The surface covered by the binder ran across several helices and loops of a predicted kinase from an unclassified member of the Caudoviricetes, and it mixed nonpolar side chains with polar groups and exposed backbone. A 71-residue minibinder met it mainly through two helices and the loop between them. All structures and binding outcomes described here were computed, and none was measured.

Target sequence: MNQPQLIVMVGLPGSGKDYWIDQFMKQNPGQKWHVASSDAIIEAIAAEQGKTYSDVFDSASKLAMKRMDSEVTEAIKNRENIIWNQTNMAPGKRKSILSRFPKEYIKKAVVVTADPDVHRYRLKNRADTTGKSIPGHVIKSMRDNYVEPTREEGFDEIIHVDNT

Starting binder: SSEKALEMAKKIYAQSSEALKEVRKLKEEVKNDKSIKDGMKKFYAEQIVEQFGLDPKYRKSLEKAAIKLLQ

The predicted pose of the binder on its target:
Amino acid sequence: MNQPQLIVMVGLPGSGKDYWIDQFMKQNPGQKWHVASSDAIIEAIAAEQGKTYSDVFDSASKLAMKRMDSEVTEAIKNRENIIWNQTNMAPGKRKSILSRFPKEYIKKAVVVTADPDVHRYRLKNRADTTGKSIPGHVIKSMRDNYVEPTREEGFDEIIHVDNT
Amino acid sequence: SSEKALEMAKKIYAQSSEALKEVRKLKEEVKNDKSIKDGMKKFYAEQIVEQFGLDPKYRKSLEKAAIKLLQ
Repeated sequence: MNQPQLIVMVGLPGSGKDYWIDQFMKQNPGQKWHVASSDAIIEAIAAEQGKTYSDVFDSASKLAMKRMDSEVTEAIKNRENIIWNQTNMAPGKRKSILSRFPKEYIKKAVVVTADPDVHRYRLKNRADTTGKSIPGHVIKSMRDNYVEPTREEGFDEIIHVDNT
Repeated sequence: SSEKALEMAKKIYAQSSEALKEVRKLKEEVKNDKSIKDGMKKFYAEQIVEQFGLDPKYRKSLEKAAIKLLQ
């Protein structure tokens, strides 16, 4: 029986998680992956309206999160491979994600980092192109309180990626 | 044991206090920023609370307190 896989992305906003996912899927074209991302849904709504992420967030965010949750529930029911594409920097968040998956899922964490200068540039460019502006104090809080994923949390494999 | 329960309560209180302290700093950073809508401010407060690693059953009540503090 082919075991389904869960990949939990871990990384700051602007660390390059989306780029890694794109490369991973290109390198594995015979595999079907469901990419779970509420940000992608919000960005799609913004693009459809010719607006920025920030412009639509208040009206779109609740719907996007509900759609992501429904999509994940269905994907798990169908034993699909899933990439959970959010920051997932907190162990409590990762625990909540893992608790949704049956034991037959192979569970992996992919930790994406970038040099501070590259990360700063990417955050500025993202704000300019998408309107998604993240207050400096949120980034600082994520960085200061980050706890690396561990196998004791329930991961079968933890992969570290320098996306500088 | 009641000793173990007390230690857990102290830890939860300390984590909660630190999370709310950071939410106050967020509030000051964004209070006059017209590019950040109210829903986004609430989302960012929830993100801060999430980083403190609380058990999910305590995290929800702390999120509500954080959102109330933003007001």

At the outset, the binder's first helix lay against target Pro135 and His137, while its second reached from target Phe57 and Asp58 to Met142 and Asn145. Each variant was made from, and compared with, the best design so far, called the incumbent.

With glutamate in place of Lys25, the binder was predicted to outperform the starting design. Both side chains rested against target His137 from the first helix, but new hydrogen bonds appeared nearby: binder Glu22 reached target Ser141 and Asn145, and binder Glu29 reached the His137 side chain. The benefit may have come through these neighbours. This variant became the incumbent.

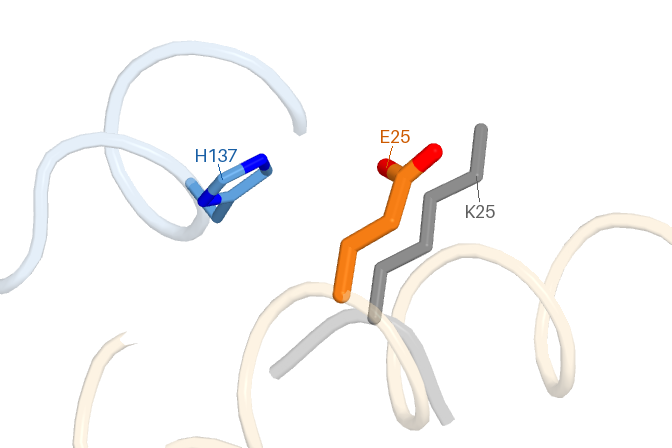
Glutamate (orange) in place of binder Lys25 (gray), beside target His137 (blue). In every panel, a dashed line is a polar contact in that particular model; some don't hold up in repeat predictions, and the text doesn't count them.

Tryptophan in place of Ile36, with leucine in place of both Met40 and Gln47, was predicted to reduce affinity sharply. In the incumbent, Ile36 had touched target Pro135, Met40 had lain against target Tyr53, Ser54 and Phe57, and Gln47 had only grazed the surface. No reliable binding arrangement emerged, and the loss could not be assigned to any one mutation.

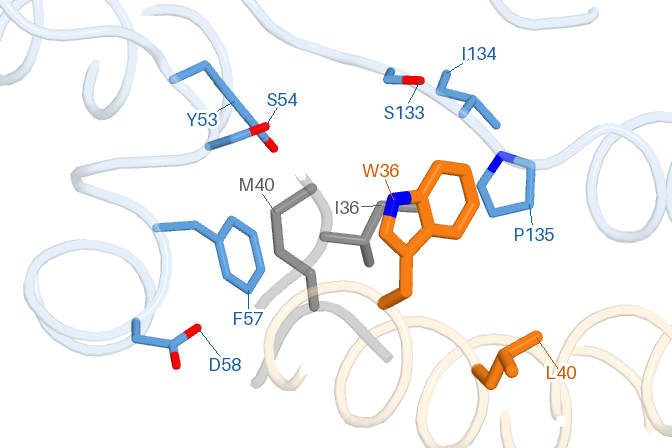
Tryptophan and leucine in place of Ile36 and Met40, overlaid on the incumbent's pose near target Phe57 and Pro135.

For alanine in place of Glu22, the computed verdict was an equivalent binder. The hydrogen bonds to target Ser141 and Asn145 vanished, while binder Ile48 settled against target Val138 and Ser141. Either those bonds were worth little or the new packing compensated. The incumbent stayed.

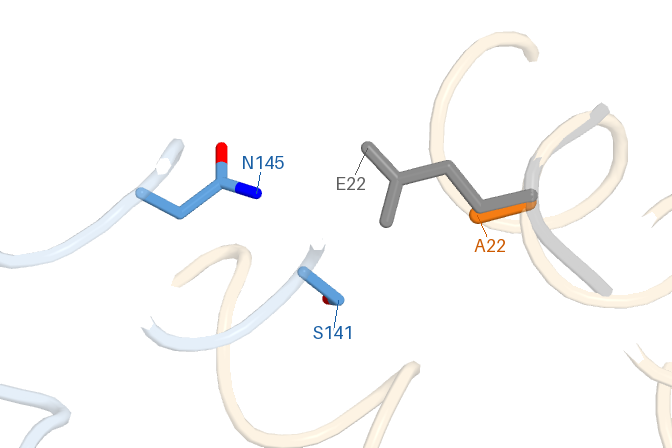
Alanine in place of Glu22, with target Ser141 and Asn145.

Assessed with leucine in place of Glu22, the binder was predicted to perform like the incumbent. Leucine traded the hydrogen bonds for packing against target Lys140 and Ser141, and binder Ile48 again met target Val138. This first-helix position seemed not to require a charge, though glutamate was retained.

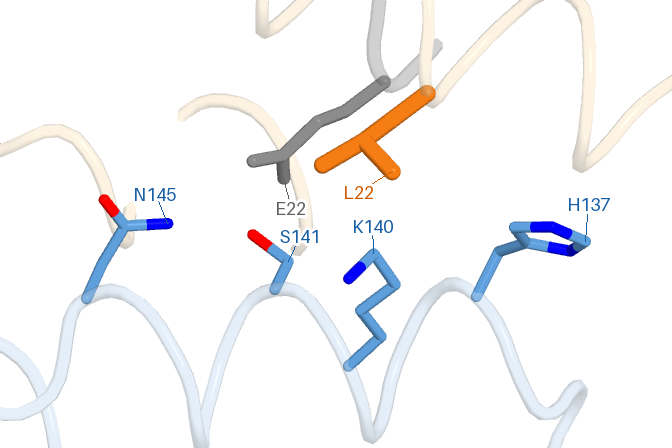
Leucine in place of Glu22, with target His137, Lys140, Ser141 and Asn145.

Leucine in place of both Glu29 and Ile48, with tyrosine in place of Gln51, was modelled as strongly affinity-reducing. The binder could not be placed with confidence. Leucine had no means of repeating Glu29's hydrogen bonds to target Gly136 and His137, a plausible cost, although the second-helix mutations facing target Ser141, Met142 and Asn145 may also have mattered.

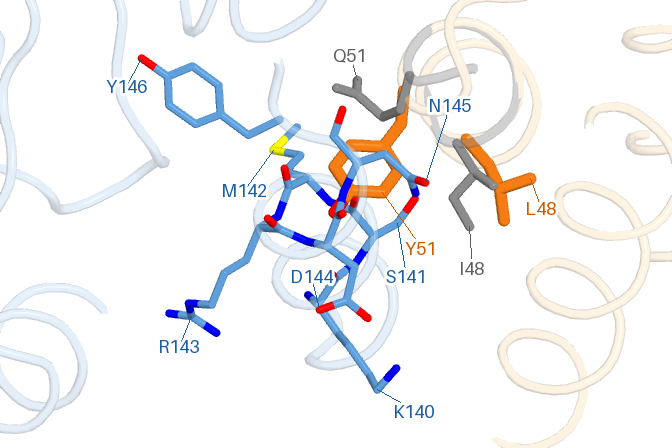
Tyrosine and leucine in place of Gln51 and Ile48, overlaid on the incumbent's pose near target Ser141, Met142 and Asn145.

Phenylalanine in place of Ile48 drew the computed verdict of a severely impaired binder. Isoleucine had only brushed target Ser141, whereas the ring pressed against His137, Val138 and Ser141, and binder Glu22 lost its hydrogen bond to target Asn145. Since that bond had proved dispensable earlier, crowding by the larger side chain was the likelier explanation.

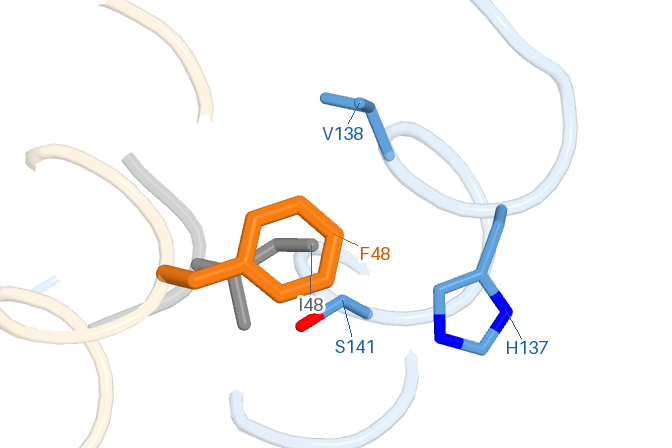
Phenylalanine in place of Ile48, with target His137, Val138 and Ser141.

A variant with aspartate in place of Glu25, valine in place of Phe43 and arginine in place of Glu50 was predicted to fall far below the incumbent. Aspartate still touched target His137, but valine kept only target Phe57 and no longer reached Met65. Arginine gave up the contact with target Lys93, perhaps through repulsion, and the backbone of binder Gly39 lost its hydrogen bond to target Asp58. Any of these changes could have contributed.

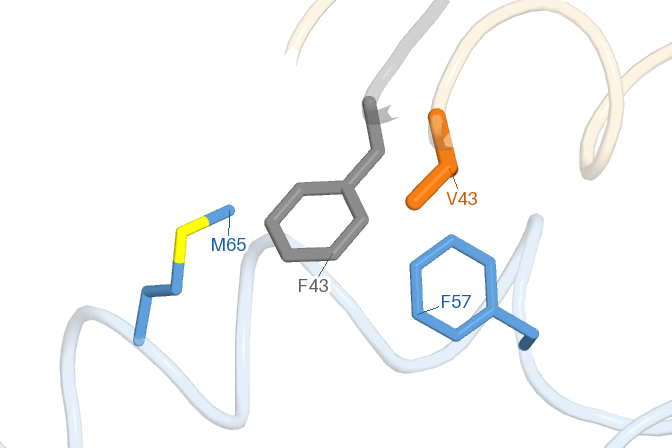
Valine in place of Phe43, with target Phe57 and Met65.

Asparagine in place of Leu26 was predicted to lower affinity greatly. Leucine had packed from the first helix against target Pro135, and without it no dependable complex was found. Because the two side chains are fairly close in size, the result suggested that the proline ring needed a nonpolar partner here.

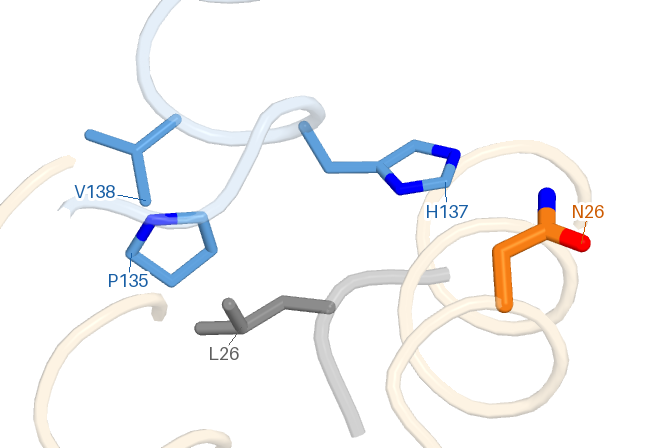
Asparagine in place of Leu26, overlaid on the incumbent's pose near target Pro135, His137 and Val138.

For methionine in place of Tyr44, serine in place of Gln47 and tyrosine in place of Glu50, the modelled verdict was a much poorer binder. Its position on the target was uncertain. Tyr44 had covered target Ile134, Pro135 and Val138 while hydrogen-bonding to the Ser133 backbone, which made its removal a reasonable suspect, though it was not tested alone.

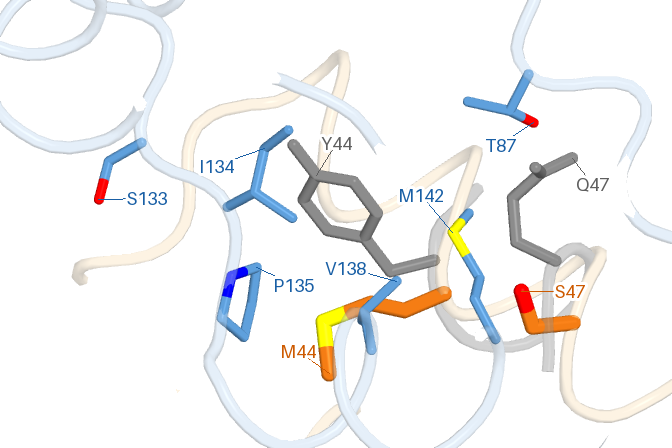
Methionine and serine in place of Tyr44 and Gln47, overlaid on the incumbent's pose near target Ile134, Pro135, Val138 and Met142.

With phenylalanine in place of Glu25, alanine in place of Ser35 and tryptophan in place of Tyr44, the binder was expected to underperform the incumbent by a wide margin. No convincing arrangement was obtained. Ser35 had bonded to target Ser54 through its backbone, as alanine also could, so the bulky rings facing target His137 and Pro135 seemed the more probable causes.

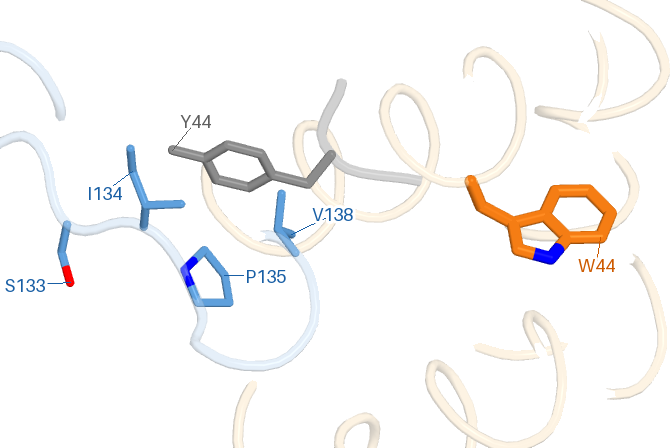
Tryptophan in place of Tyr44, overlaid on the incumbent's pose near target Ser133, Ile134, Pro135 and Val138.

Glutamate in place of Lys37 was modelled as affinity-neutral. This loop lysine had scarcely reached target Ser54 and Asp58. Glutamate brought a like charge near Asp58, and binder Met40 lost contact with target Ser54, yet neither change carried an evident cost, possibly because the loop lay at a solvent-exposed edge. The mutation was not kept.

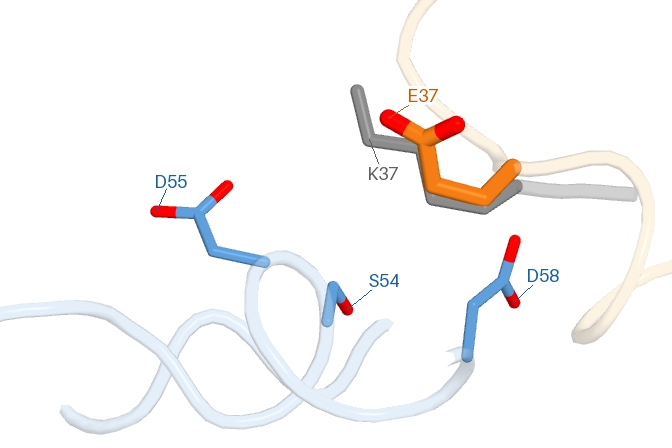
Glutamate in place of Lys37, with target Ser54, Asp55 and Asp58.

The computed verdict on serine in place of Glu25, tyrosine in place of Ser35 and valine in place of Met40 was an impaired binder. Each new residue kept its predecessor's partners. Elsewhere, binder Glu22 exchanged its hydrogen bonds for a salt bridge with target Lys140, and binder Ile48 gained packing. The contacts did not explain the decline.

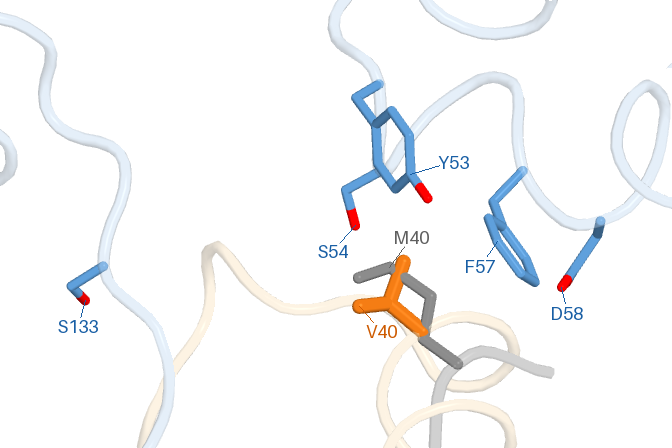
Valine in place of Met40, with target Tyr53, Ser54 and Phe57.

Assessed with arginine in place of Glu22, glutamine in place of Glu25 and asparagine in place of Glu29, the binder was predicted to fare far worse than the incumbent. Its placement was unreliable. Together the mutations stripped negative charge from the helix face opposite target His137, and the shorter asparagine may have missed the target backbone that Glu29 had held.

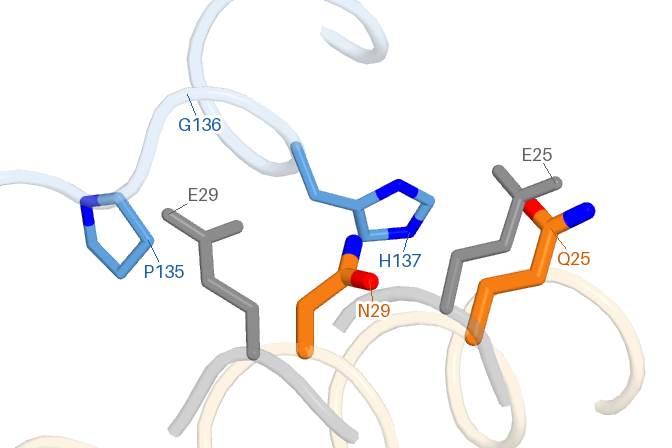
Asparagine and glutamine in place of Glu29 and Glu25, with target Pro135, Gly136 and His137.

Aspartate in place of Glu22, proline in place of Gly39 and leucine in place of Phe43 brought a large predicted loss of affinity. No trustworthy complex resulted. Proline, lacking an amide hydrogen, could not have donated a backbone hydrogen bond to target Asp58, and leucine removed the aromatic ring from target Phe57 and Met65. The individual effects remained unresolved.

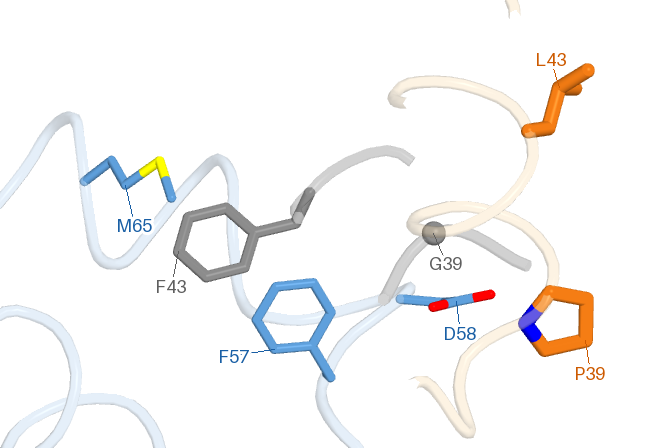
Leucine and proline in place of Phe43 and Gly39, overlaid on the incumbent's pose near target Phe57, Asp58 and Met65.

For tyrosine in place of Ile36, proline in place of Asp38 and aspartate in place of Gly53, the computed verdict was an improved binder. Tyrosine preserved the loop's contact with target Pro135 and hydrogen-bonded to the side chain and backbone of target Ser133, while binder Tyr44 lost its own bond to that backbone. Aspartate, where glycine had made no lasting contact, met target Pro91 and bonded to the Gly92 backbone. Proline only skimmed target Asp58, but it removed a like charge and may have steadied the start of the second helix. The credit could not be divided, and all three mutations passed into the new incumbent.

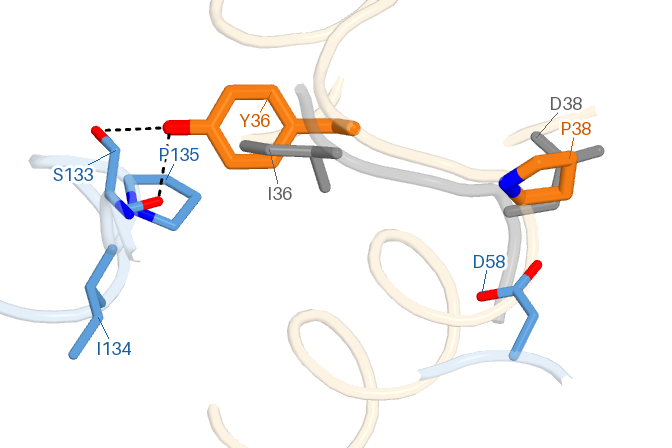
Tyrosine and proline in place of Ile36 and Asp38, with target Asp58, Ser133 and Pro135.

With serine in place of Lys37, the binder was predicted to match the new incumbent. Serine hydrogen-bonded to target Asp58, against which lysine had rested, but the backbone of binder Met40 lost its bond to the same residue. The exchange appeared even, and lysine stayed.

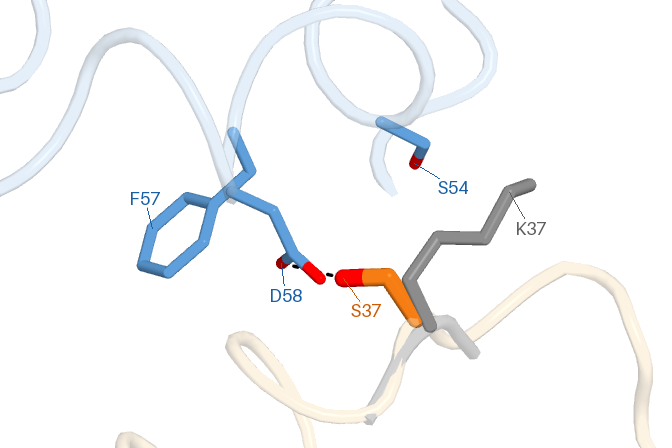
Serine in place of Lys37, with target Ser54, Phe57 and Asp58.

The best design overall thus carried Glu25, Tyr36, Pro38 and Asp53. It was predicted to bind far better than the starting design, and its interface was modelled with confidence.

Final binder: SSEKALEMAKKIYAQSSEALKEVRELKEEVKNDKSYKPGMKKFYAEQIVEQFDLDPKYRKSLEKAAIKLLQ

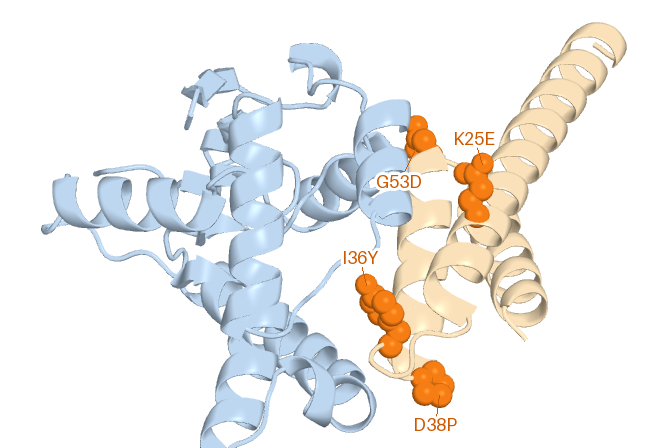
The final complex, with the target pale blue, the binder pale orange and the side chains that differ from the start as orange spheres.

Taken together, the predictions favored a binder that surrounded target Pro135 with nonpolar surface, supplied by Leu26, Val30, Tyr36 and Tyr44, and hydrogen-bonded to the neighbouring target backbone through Glu29 and Tyr36. Opposite target His137, they preferred glutamate to lysine at binder position 25. On the second helix, the favored designs kept the long Met40 and aromatic Phe43 against target Phe57, Gly39 bonded to target Asp58, and Glu50 beside target Lys93, although these positions were changed only in combinations. The same caution applied to Glu29 and Tyr44, and to the joint gain from Tyr36, Pro38 and Asp53, which extended the interface to target Pro91 and Gly92. Binder positions 22 and 37 tolerated each single mutation tried. The clearest things to avoid, by prediction, were a polar side chain such as asparagine at position 26 and a bulky ring at position 48.